# Mutations in a nanobody against a periplasmic phosphate/phosphonate transport protein

Target sequence: MHLVSIAMYVTARPLADATAEFWSFLRHELLQAGLTDLPEKLDQAVPYDEAWLRPDLLLSQTCGYPFATRLRGRVRLVATPVYDHPGCDGPLMRSFVIVRKNSSLRSLEDLRGTMAAINSPDSNSGSNLFRAAVAPLSQGGRFFDRIIETGSHGNSIAAVAEGRADSAAIDCVTYANIRRFDSDHVQEVRIIAETPKGPGLPFITSGDASDDRAFLLRRALRAAIKEPSLAAMRATLGLVDFSVLSEADYEPLLSLAGDALPPLKA

Starting nanobody sequence: EVQLVESGGGLVQPGGSLTLSCAASGSISSLYAMAWYRQAPGKKRELVAGINISGGTSYMDSVKGRFTISRDNAKNSVYLQMNSLRAEDTAVYYCAALDDGPVIRVYWGQGTLVTVSS

Structure prediction before any mutation:
């Protein structure tokens, strides 16, 4: 039985239902194309980051930074989803830098010496793009007084909304999803800036996958974009297309002359 | 593919002024930020001043009130007006630009020497 795990944006019931419908359609297309041993349901038992390197992996979604680093050369890129949420530019996405609604902080420059929340240190959207946004304002490798790790974008929004952190960078797709489906904390924050663009969260398959398998997966994804009966599913996910980016498009932040971009931690 | 061309360095007496200029050229779609760094002999390269696409600026403490960074987005250029120069400002000054994705790259100029000496 192949492993299929699509979990990166599944943070609320409507998103889970839409994602399950998405897989059900893809499964039908892949069965018709001759693939076998396809699970009826998405996996929920294997942690998503462990699923990425499973030899039996058929399809998963991952983050751009892990894809470019610890997964490099070990998984095969299938396609990058294109979302139509604010902050998206084709397959590229900005993070939103948020503060509490009533905060006196109005700009990235005002965040100097304050407390930031990041979802995790290996997050492109929550950490690396935040670093990139503040780098031209940073001095001596110190910008924030403290950084807390919250474990998720949702937790970062909550931390800012409740005053446990002054700011955070939030994946623009995650922000849109939370605004639509779990809006309590997002009503208490406001966006003060956007980060540089990074590539979206790519769909991957096993590194050993054949060209034929990659082709069939891409064809199934394109079919889901064109299928009229999936219009409500696509609207729930904000999904409008897939783009096939190269591995070079996911290259991590480059360091020129050593540590050109300071870490967020002091 | 992006190239940064710096100008305006030279020898100046303490208390004097210089304007550094840097123009970006090549296959430019958008630059998120531009900055000036400097490196004195035997010291680490340090951020002197930065300016982002929204016009927000930052300065190292020792240059606040003396240096002013500005940019002209239409010309993809950044400027550093340096006033009240001191001996400790002697360094090679480097222009840097931060790409606006998808691969976020930092581009560097070749550096221009500023010497503050009697």
């Amino acid at each position: 039985m192949h492993l299929v795990s699509i979990a990166m944006y599944v943070t609320a019931r409507p998103l889970a239902d839409a994602t399950a419908e998405f897989w059900s359609f893809l499964r039908h297309e892949l069965l018709q194309a001759g693939l076998t041993d396809l699970p009826e349901k998405l996996d929920q038992a294997v942690p998503y980051d462990e699923a990425w390197l499973r030899p039996d992996l058929l399809l998963s979604q991952t983050c751009g930074y892990p894809f470019a680093t610890r997964l490099r050369g070990r998984v095969r890129l299938v396609a990058t989803p294109v979302y139509d949420h604010p902050g998206c530019d084709g397959p590229l996405m900005r993070s939103f830098v948020i503060v509490r609604k009533n905060s006196s902080l109005r700009s990235l420059e005002d965040l100097r010496g304050t407390m930031a929340a990041i979802n995790s240190p290996d997050s492109n959207s929550g950490s690396n793009l935040f670093r990139a946004a503040v780098a031209p304002l940073s001095q001596g490798g110190r910008f924030f007084d403290r950084i807390i790790e919250t474990g998720s974008h949702g937790n970062s929004i909550a931390a800012v909304a409740e005053g446990r952190a002054d700011s955070a960078a939030i994946d623009c797709v995650t922000y849109a999803n939370i605004r639509r489906f779990d809006s309590d904390h997002v009503q208490e924050v406001r966006i003060i800036a956007e980060t540089p663009k990074g590539p979206g969260l790519p769909f991957i398959t096993s590194g050993d996958a054949s060209d034929d398998r990659a082709f069939l997966l891409r064809r199934a994804l394109r079919a889901a974009i064109k299928e009229p009966s999936l219009a409500a599913m696509r609207a729930t996910l904000g999904l409008v297309d897939f783009s096939v980016l190269s591995e070079a498009d996911y290259e991590p932040l480059l360091s020129l002359a050593g540590d050109a971009l300071p870490p967020l931690k002091a | 593919e992006v190239q940064l061309v710096e100008s305006g360095g030279g020898l100046v007496q303490p208390g004097g002024s210089l304007t550094l200029s840097c123009a970006a050229s090549g296959s430019i779609s958008s630059l998120y930020a531009m900055a000036w760094y400097r490196q004195a002999p035997g010291k680490k390269r340090e951020l002197v001043a930065g300016i982002n696409i929204s016009g927000g600026t930052s300065y190292m403490d020792s240059v606040k009130g003396r240096f002013t960074i500005s940019r002209d987005n239409a010309k993809n250029s950044v400027y550093l007006q340096m006033n009240s120069l001191r001996a400790e400002d002697t360094a090679v000054y480097y222009c840097a630009a931060l790409d606006d994705g998808p691969v976020i790259r930092v581009y560097w100029g070749q550096g221009t020497l500023v010497t503050v000496s009697s």

The target is the periplasmic component of an ABC-type phosphate/phosphonate transport system from Alphaproteobacteria. All structures and outcomes here are computed predictions, untested by experiment. Residues are numbered sequentially along each chain, without an antibody numbering scheme.

The site combines helices and loops. The binder's CDR1, CDR2 and framework Leu47 gather around the target loop from Pro136 to Gln139. CDR3 reaches the target's Arg94, the loop containing Pro196 and Lys197, and the helix around Leu253. Each design mutates the running best and is compared with it.

## Design 1: Gly101 to Glu and Val106 to Leu

These CDR3 mutations are expected to enhance affinity, and both are kept. The old residues only graze the target. Glu101 now forms a salt bridge with target Lys197, while the longer Leu106 rests against target Ala260 and Leu261 and hydrogen-bonds through its backbone to Ser255. Either mutation could supply the gain.

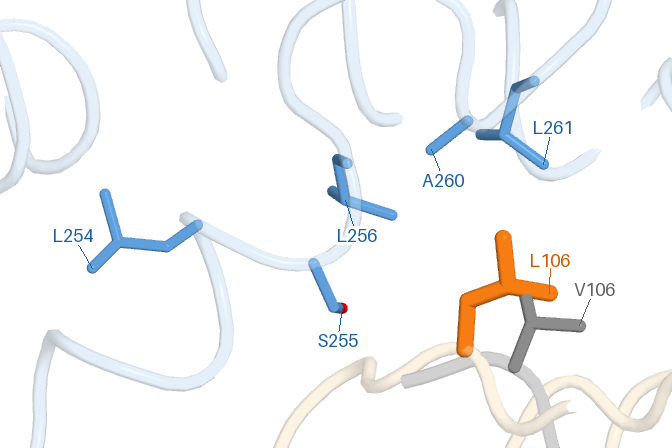
Val106 to Leu, with the old side chain gray, the new one orange, and target residues including Ser255, Ala260 and Leu261 blue. Throughout, dashed lines are the polar contacts of just the one model drawn; the discussion ignores those that don't recur across predictions.

## Design 2: Gly50 to Ile and Gly56 to His

This CDR2 variant is predicted to bind far more weakly and is dropped. Gly50 lies close to target Pro136, and the Gly56 backbone hydrogen-bonds to target Glu109. The variant cannot be placed reliably, so its contacts are unknown. One or both positions may need glycine's small size or backbone freedom.

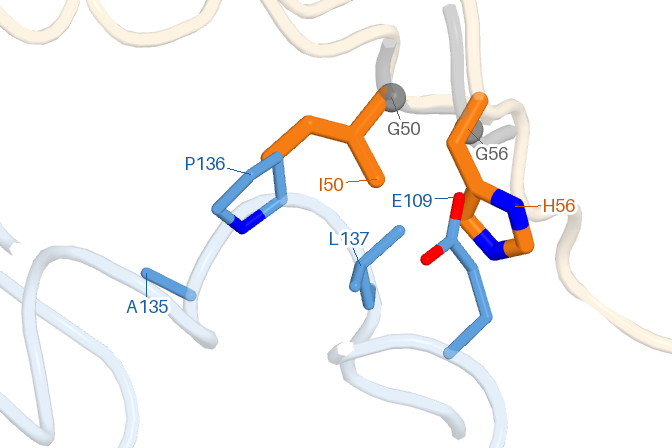
Gly50 to Ile and Gly56 to His, overlaid on the earlier pose near target Glu109 and Pro136.

## Design 3: Asn52 to Ile

A much stronger binder is expected from this CDR2 mutation, which joins the running best. Asn52 only brushes the target, whereas Ile52 nestles against its Leu108, Pro136 and Leu137. A branched hydrocarbon probably suits this nonpolar patch better than an amide does. Binder Leu98 also gains contact with target Pro136.

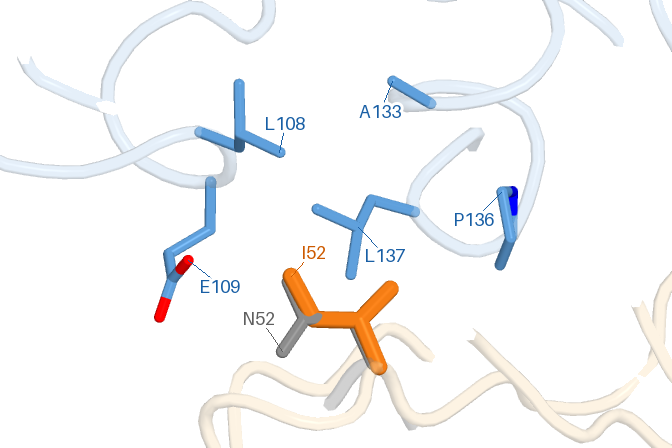
Asn52 to Ile beside target Leu108, Pro136 and Leu137.

## Design 4: Asp100 to Ala and Arg105 to Leu

This CDR3 pair is expected to reduce affinity sharply, and neither mutation is kept. Asp100 forms a salt bridge with target Arg94 and hydrogen-bonds to the target's Lys197 backbone; alanine's methyl group can do neither. Arg105 lies against target Pro252. No dependable pose emerges, and the two effects cannot be separated here.

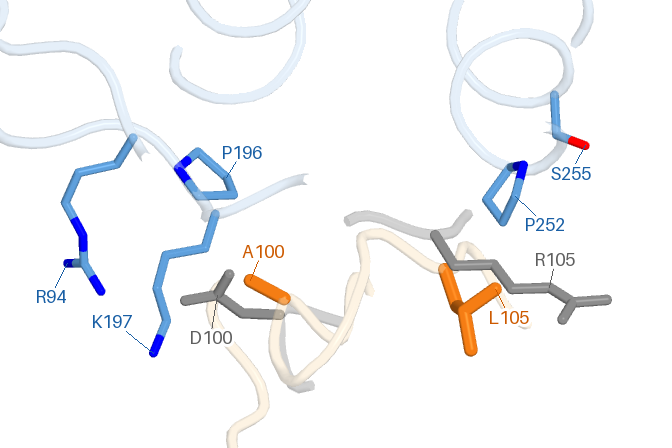
Asp100 to Ala and Arg105 to Leu, with target Arg94, Lys197 and Pro252.

## Design 5: Ile52 to Phe and Tyr59 to Ser

With these CDR2 mutations, the nanobody is predicted to bind much more weakly, so Design 3 stands. Phe52 retains target Pro136 and Leu137 but trades Leu108 for Ala133. Position 59 loses its backbone hydrogen bond to target Gln139. The ring may fit poorly, or removing tyrosine may shift the backbone.

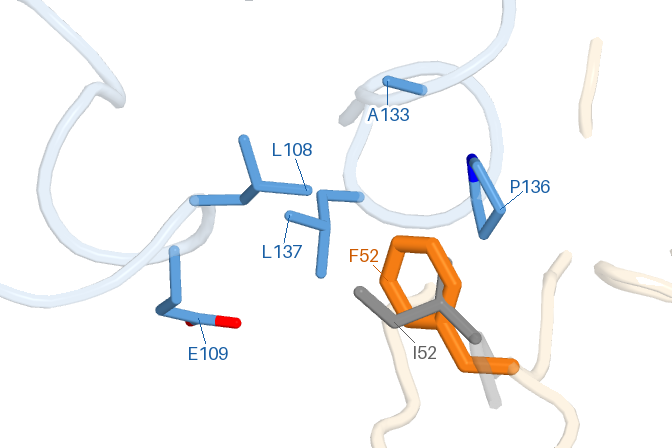
Ile52 to Phe among target Leu108, Ala133, Pro136 and Leu137.

## Design 6: Ser58 to Leu and Val103 to Thr

The result is expected to be a far weaker binder and is set aside. In CDR2, Ser58 hydrogen-bonds to target Arg112 and the backbone of Leu137 and Ser138. In CDR3, Val103 sits against target Leu92, Gly198, Pro199 and Pro252. Removing a hydroxyl from polar surroundings and adding one to nonpolar surroundings could both hurt, though the new pose is too uncertain to tell.

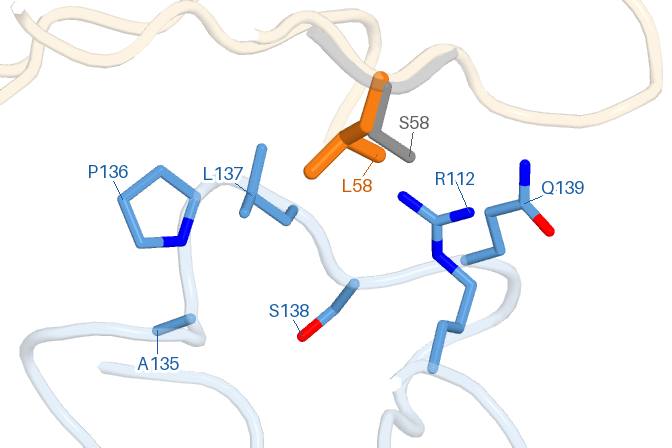
Ser58 to Leu, overlaid on the earlier pose near target Arg112, Leu137 and Ser138.

## Design 7: Ile53 to Asp and Pro102 to Lys

This design is predicted to bind more tightly and becomes the running best. Local contacts do not explain why: CDR2 position 53 has no lasting target contact, and CDR3 position 102 only skims target Leu92 and Lys197, before and after. Elsewhere, binder Tyr37 meets target Pro262 and binder Gly56 bonds to target Glu109, while binder Glu101 loses its salt bridge.

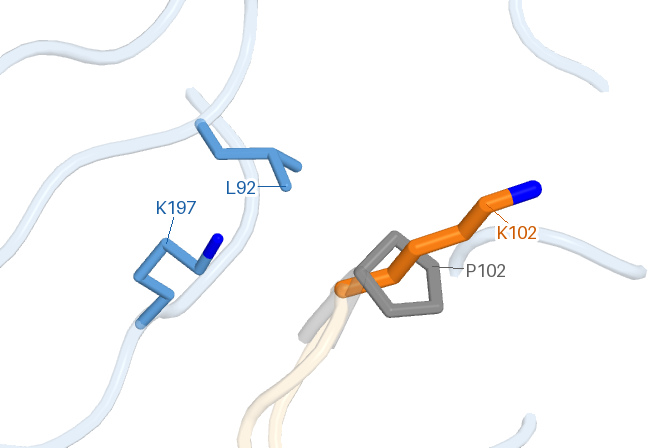
Pro102 to Lys near target Leu92 and Lys197.

## Design 8: Asp100 to Trp

Tryptophan here is expected to reduce affinity greatly, so Asp100 stays. The mutation replaces the small carboxylate that engages target Arg94 and the Lys197 backbone with a bulky, uncharged ring system. Without a trustworthy pose, lost polar bonds and crowding are both plausible causes.

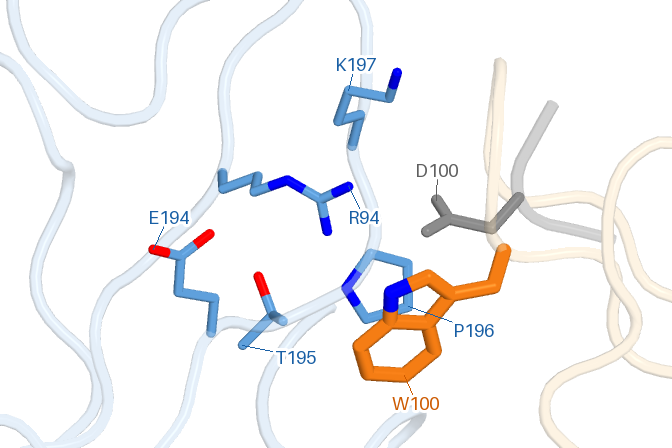
Asp100 to Trp, with target Arg94, Pro196 and Lys197.

## Design 9: Ser58 to Leu and Lys102 to Gly

Much weaker binding is predicted, and the pair is discarded. Leu58 touches target Leu137 and Ser138 but lacks serine's hydrogen bonds to their backbone and to Arg112. Gly102, like lysine, hardly engages the target. The contacts point toward position 58, although glycine could also loosen CDR3.

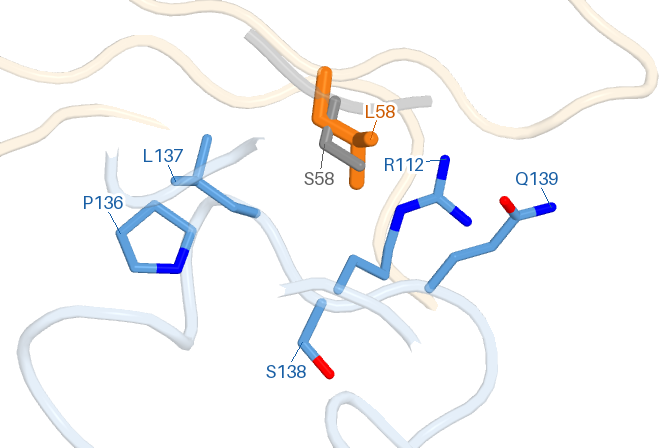
Ser58 to Leu beside target Arg112, Leu137 and Ser138.

## Design 10: Gly55 to Arg and Thr57 to Val

These CDR2 mutations are expected to make a far weaker binder, leaving Design 7 in place. Both positions make only glancing contacts before and after. Their neighbors lose hydrogen bonds, however: Gly56 to target Glu109, and Ser58 to the target's Ser138 backbone. This suggests a change in how the loop sits.

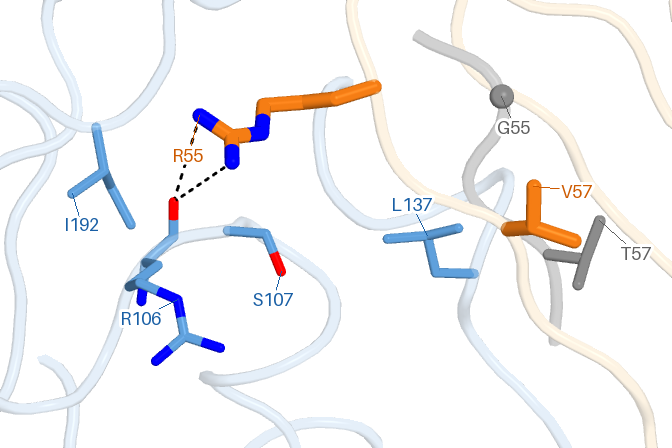
Gly55 to Arg and Thr57 to Val, with target Arg106, Ser107 and Leu137.

## Design 11: Lys102 to Tyr and Leu106 to Lys

This CDR3 variant is predicted to bind far more weakly and is not kept. Tyr102 gains packing with target Leu92 and Asp249, plus a hydrogen bond to the latter. Lys106, however, gives up leucine's packing with target Ser255, Ala260 and Leu261 and its backbone bond to Ser255. A charge probably suits that largely nonpolar surface poorly.

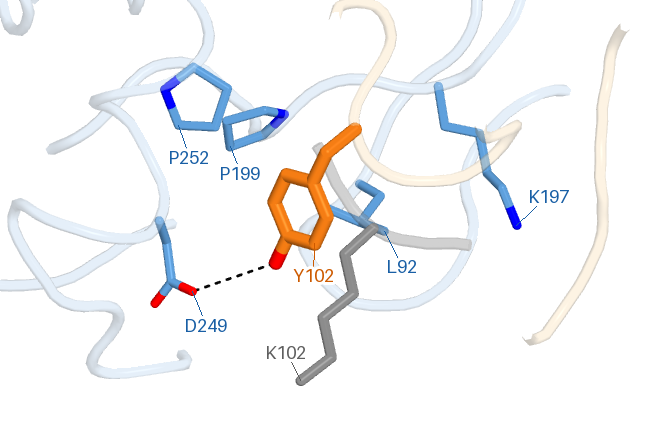
Lys102 to Tyr near target Leu92 and Asp249, with the old binder overlaid on the new pose.

## Design 12: Asp100 to Ala

Alone, this mutation is expected to reduce affinity substantially, and it is rejected. Ala100 stays loosely beside target Pro196 and Lys197, without the salt bridge to Arg94 or the hydrogen bond to the Lys197 backbone. Since small and large replacements both fare badly, the missing carboxylate is the likely common cause.

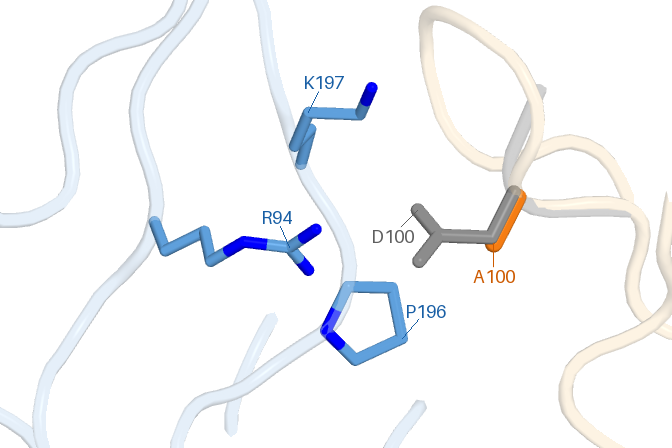
Asp100 to Ala beside target Arg94, Pro196 and Lys197.

## Design 13: Ser58 to Asp

The aspartate variant is predicted to bind more weakly, so Ser58 remains. Asp58 gains a salt bridge with target Arg112 and a hydrogen bond to the Gln139 backbone, but loses serine's bonds to the target backbone at Leu137 and Ser138. The small hydroxyl's fit appears to be worth more than the charge pair.

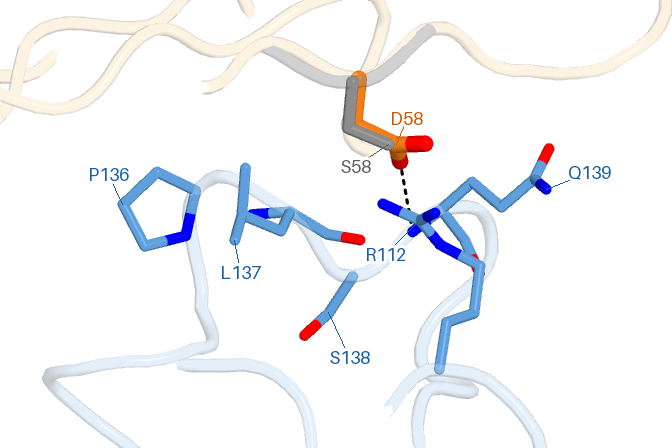
Ser58 to Asp, with target Arg112, Leu137, Ser138 and Gln139.

## Design 14: Glu101 to Ser and Ile104 to Val

Shortening these CDR3 side chains is expected to enhance affinity, giving a new running best. Both positions keep their backbone hydrogen bonds to target Lys197. Val104 still rests on target Pro196 but no longer on Lys197. Binder Ile52 regains contact with target Leu108, though the contacts offer no clear explanation for the improvement.

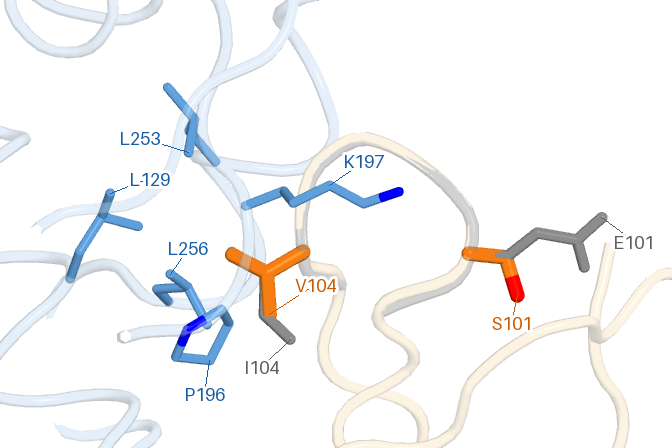
Glu101 to Ser and Ile104 to Val, with target Pro196, Lys197 and Leu253.

## Design 15: Asp100 to Leu and Val104 to Tyr

A far weaker binder is expected, and both mutations are dropped. No reliable placement is found. Leucine cannot replace aspartate's salt bridge with target Arg94, and tyrosine may be too large where valine meets target Pro196 and pairs backbone to backbone with Lys197.

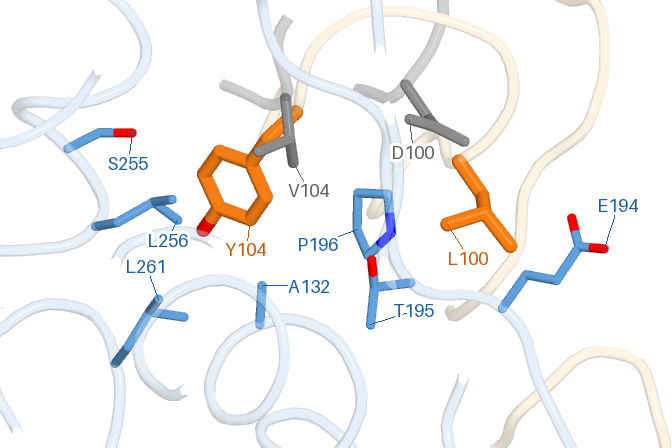
Asp100 to Leu and Val104 to Tyr, with target Ala132, Pro196 and Leu256.

## Design 16: Lys102 to Tyr and Arg105 to Lys

Predicted affinity is essentially unchanged, and the running best stays. Tyr102 again contacts target Leu92 and hydrogen-bonds to Asp249, while Lys105 lies on target Pro252 as arginine does. Extra contacts thus need not bring a net gain. Tyrosine's acceptability here suggests that Lys106 drives the loss in Design 11.

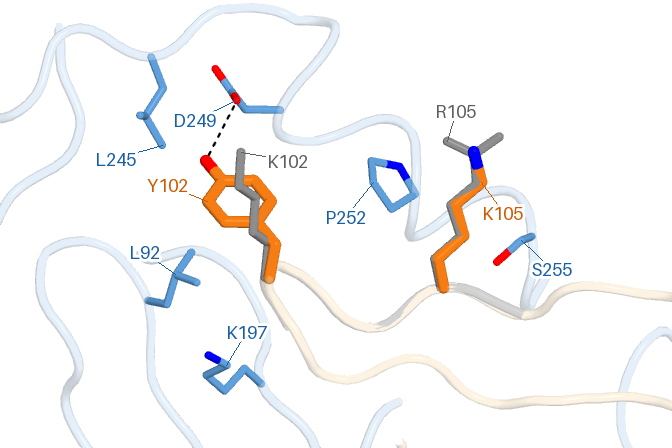
Lys102 to Tyr and Arg105 to Lys, with target Leu92, Asp249 and Pro252.

## Design 17: Asp100 to Leu and Arg105 to Lys

This combination is predicted to bind much more weakly and is not adopted. Leu100 touches target Pro196 but loses the bonds to Arg94 and Lys197, and binder Ser58 also loses its bond to target Arg112. Lys105 keeps contact with target Pro252 and is tolerated in Design 16, so position 100 is the likelier cause.

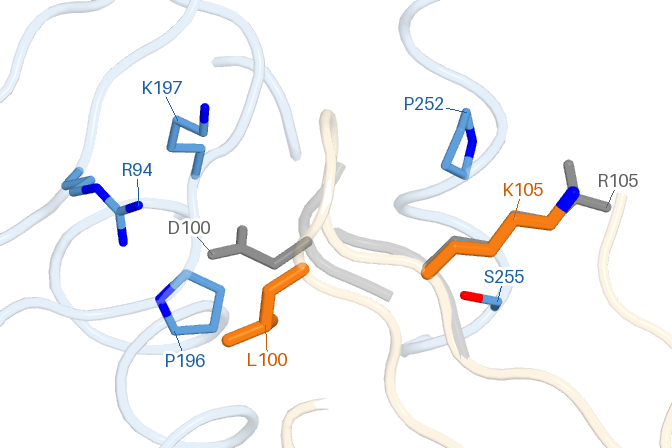
Asp100 to Leu and Arg105 to Lys, with target Arg94, Pro196, Lys197 and Pro252.

## The best design

Design 14 is the best overall and is predicted to bind far more tightly than the start. It carries Asn52 to Ile, Ile53 to Asp, Gly101 to Ser, Pro102 to Lys, Ile104 to Val and Val106 to Leu.

Final sequence: EVQLVESGGGLVQPGGSLTLSCAASGSISSLYAMAWYRQAPGKKRELVAGIIDSGGTSYMDSVKGRFTISRDNAKNSVYLQMNSLRAEDTAVYYCAALDDSKVVRLYWGQGTLVTVSS

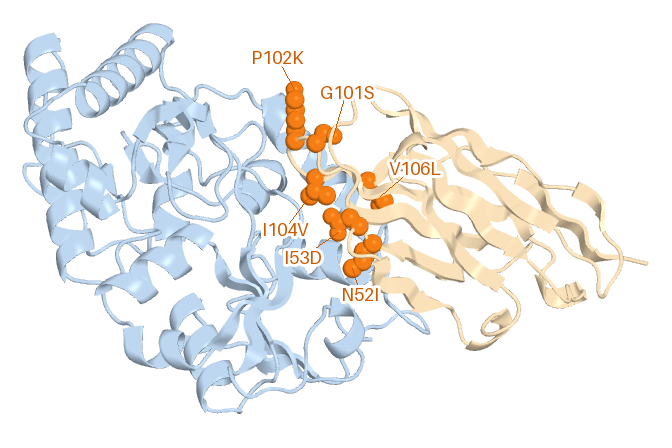
The final complex, with the target pale blue, the binder pale orange, and side chains that differ from the start as orange spheres.

## What this target wants from a binder

The predictions favor two polar anchors on the binder, each supported by single mutations. Asp100 supplies a carboxylate for target Arg94 and the Lys197 backbone. Ser58 supplies a small hydroxyl for target Arg112 and the backbone of Leu137 and Ser138.

Around these, they favor aliphatic side chains, most clearly Ile52 against target Leu108, Pro136 and Leu137. Paired mutations give less direct support for Leu106 against target Ala260 and Leu261, Val103 near target Pro199, and a compact Val104 beside target Pro196. Binder positions 101, 102 and 105 appear more permissive.

The predictions argue against removing the carboxylate at 100 or enlarging Ser58, even to gain a salt bridge. More tentatively, they discourage aromatic bulk at 52 or 104, a positive charge at 106, and large side chains in place of the CDR2 glycines at 50, 55 and 56.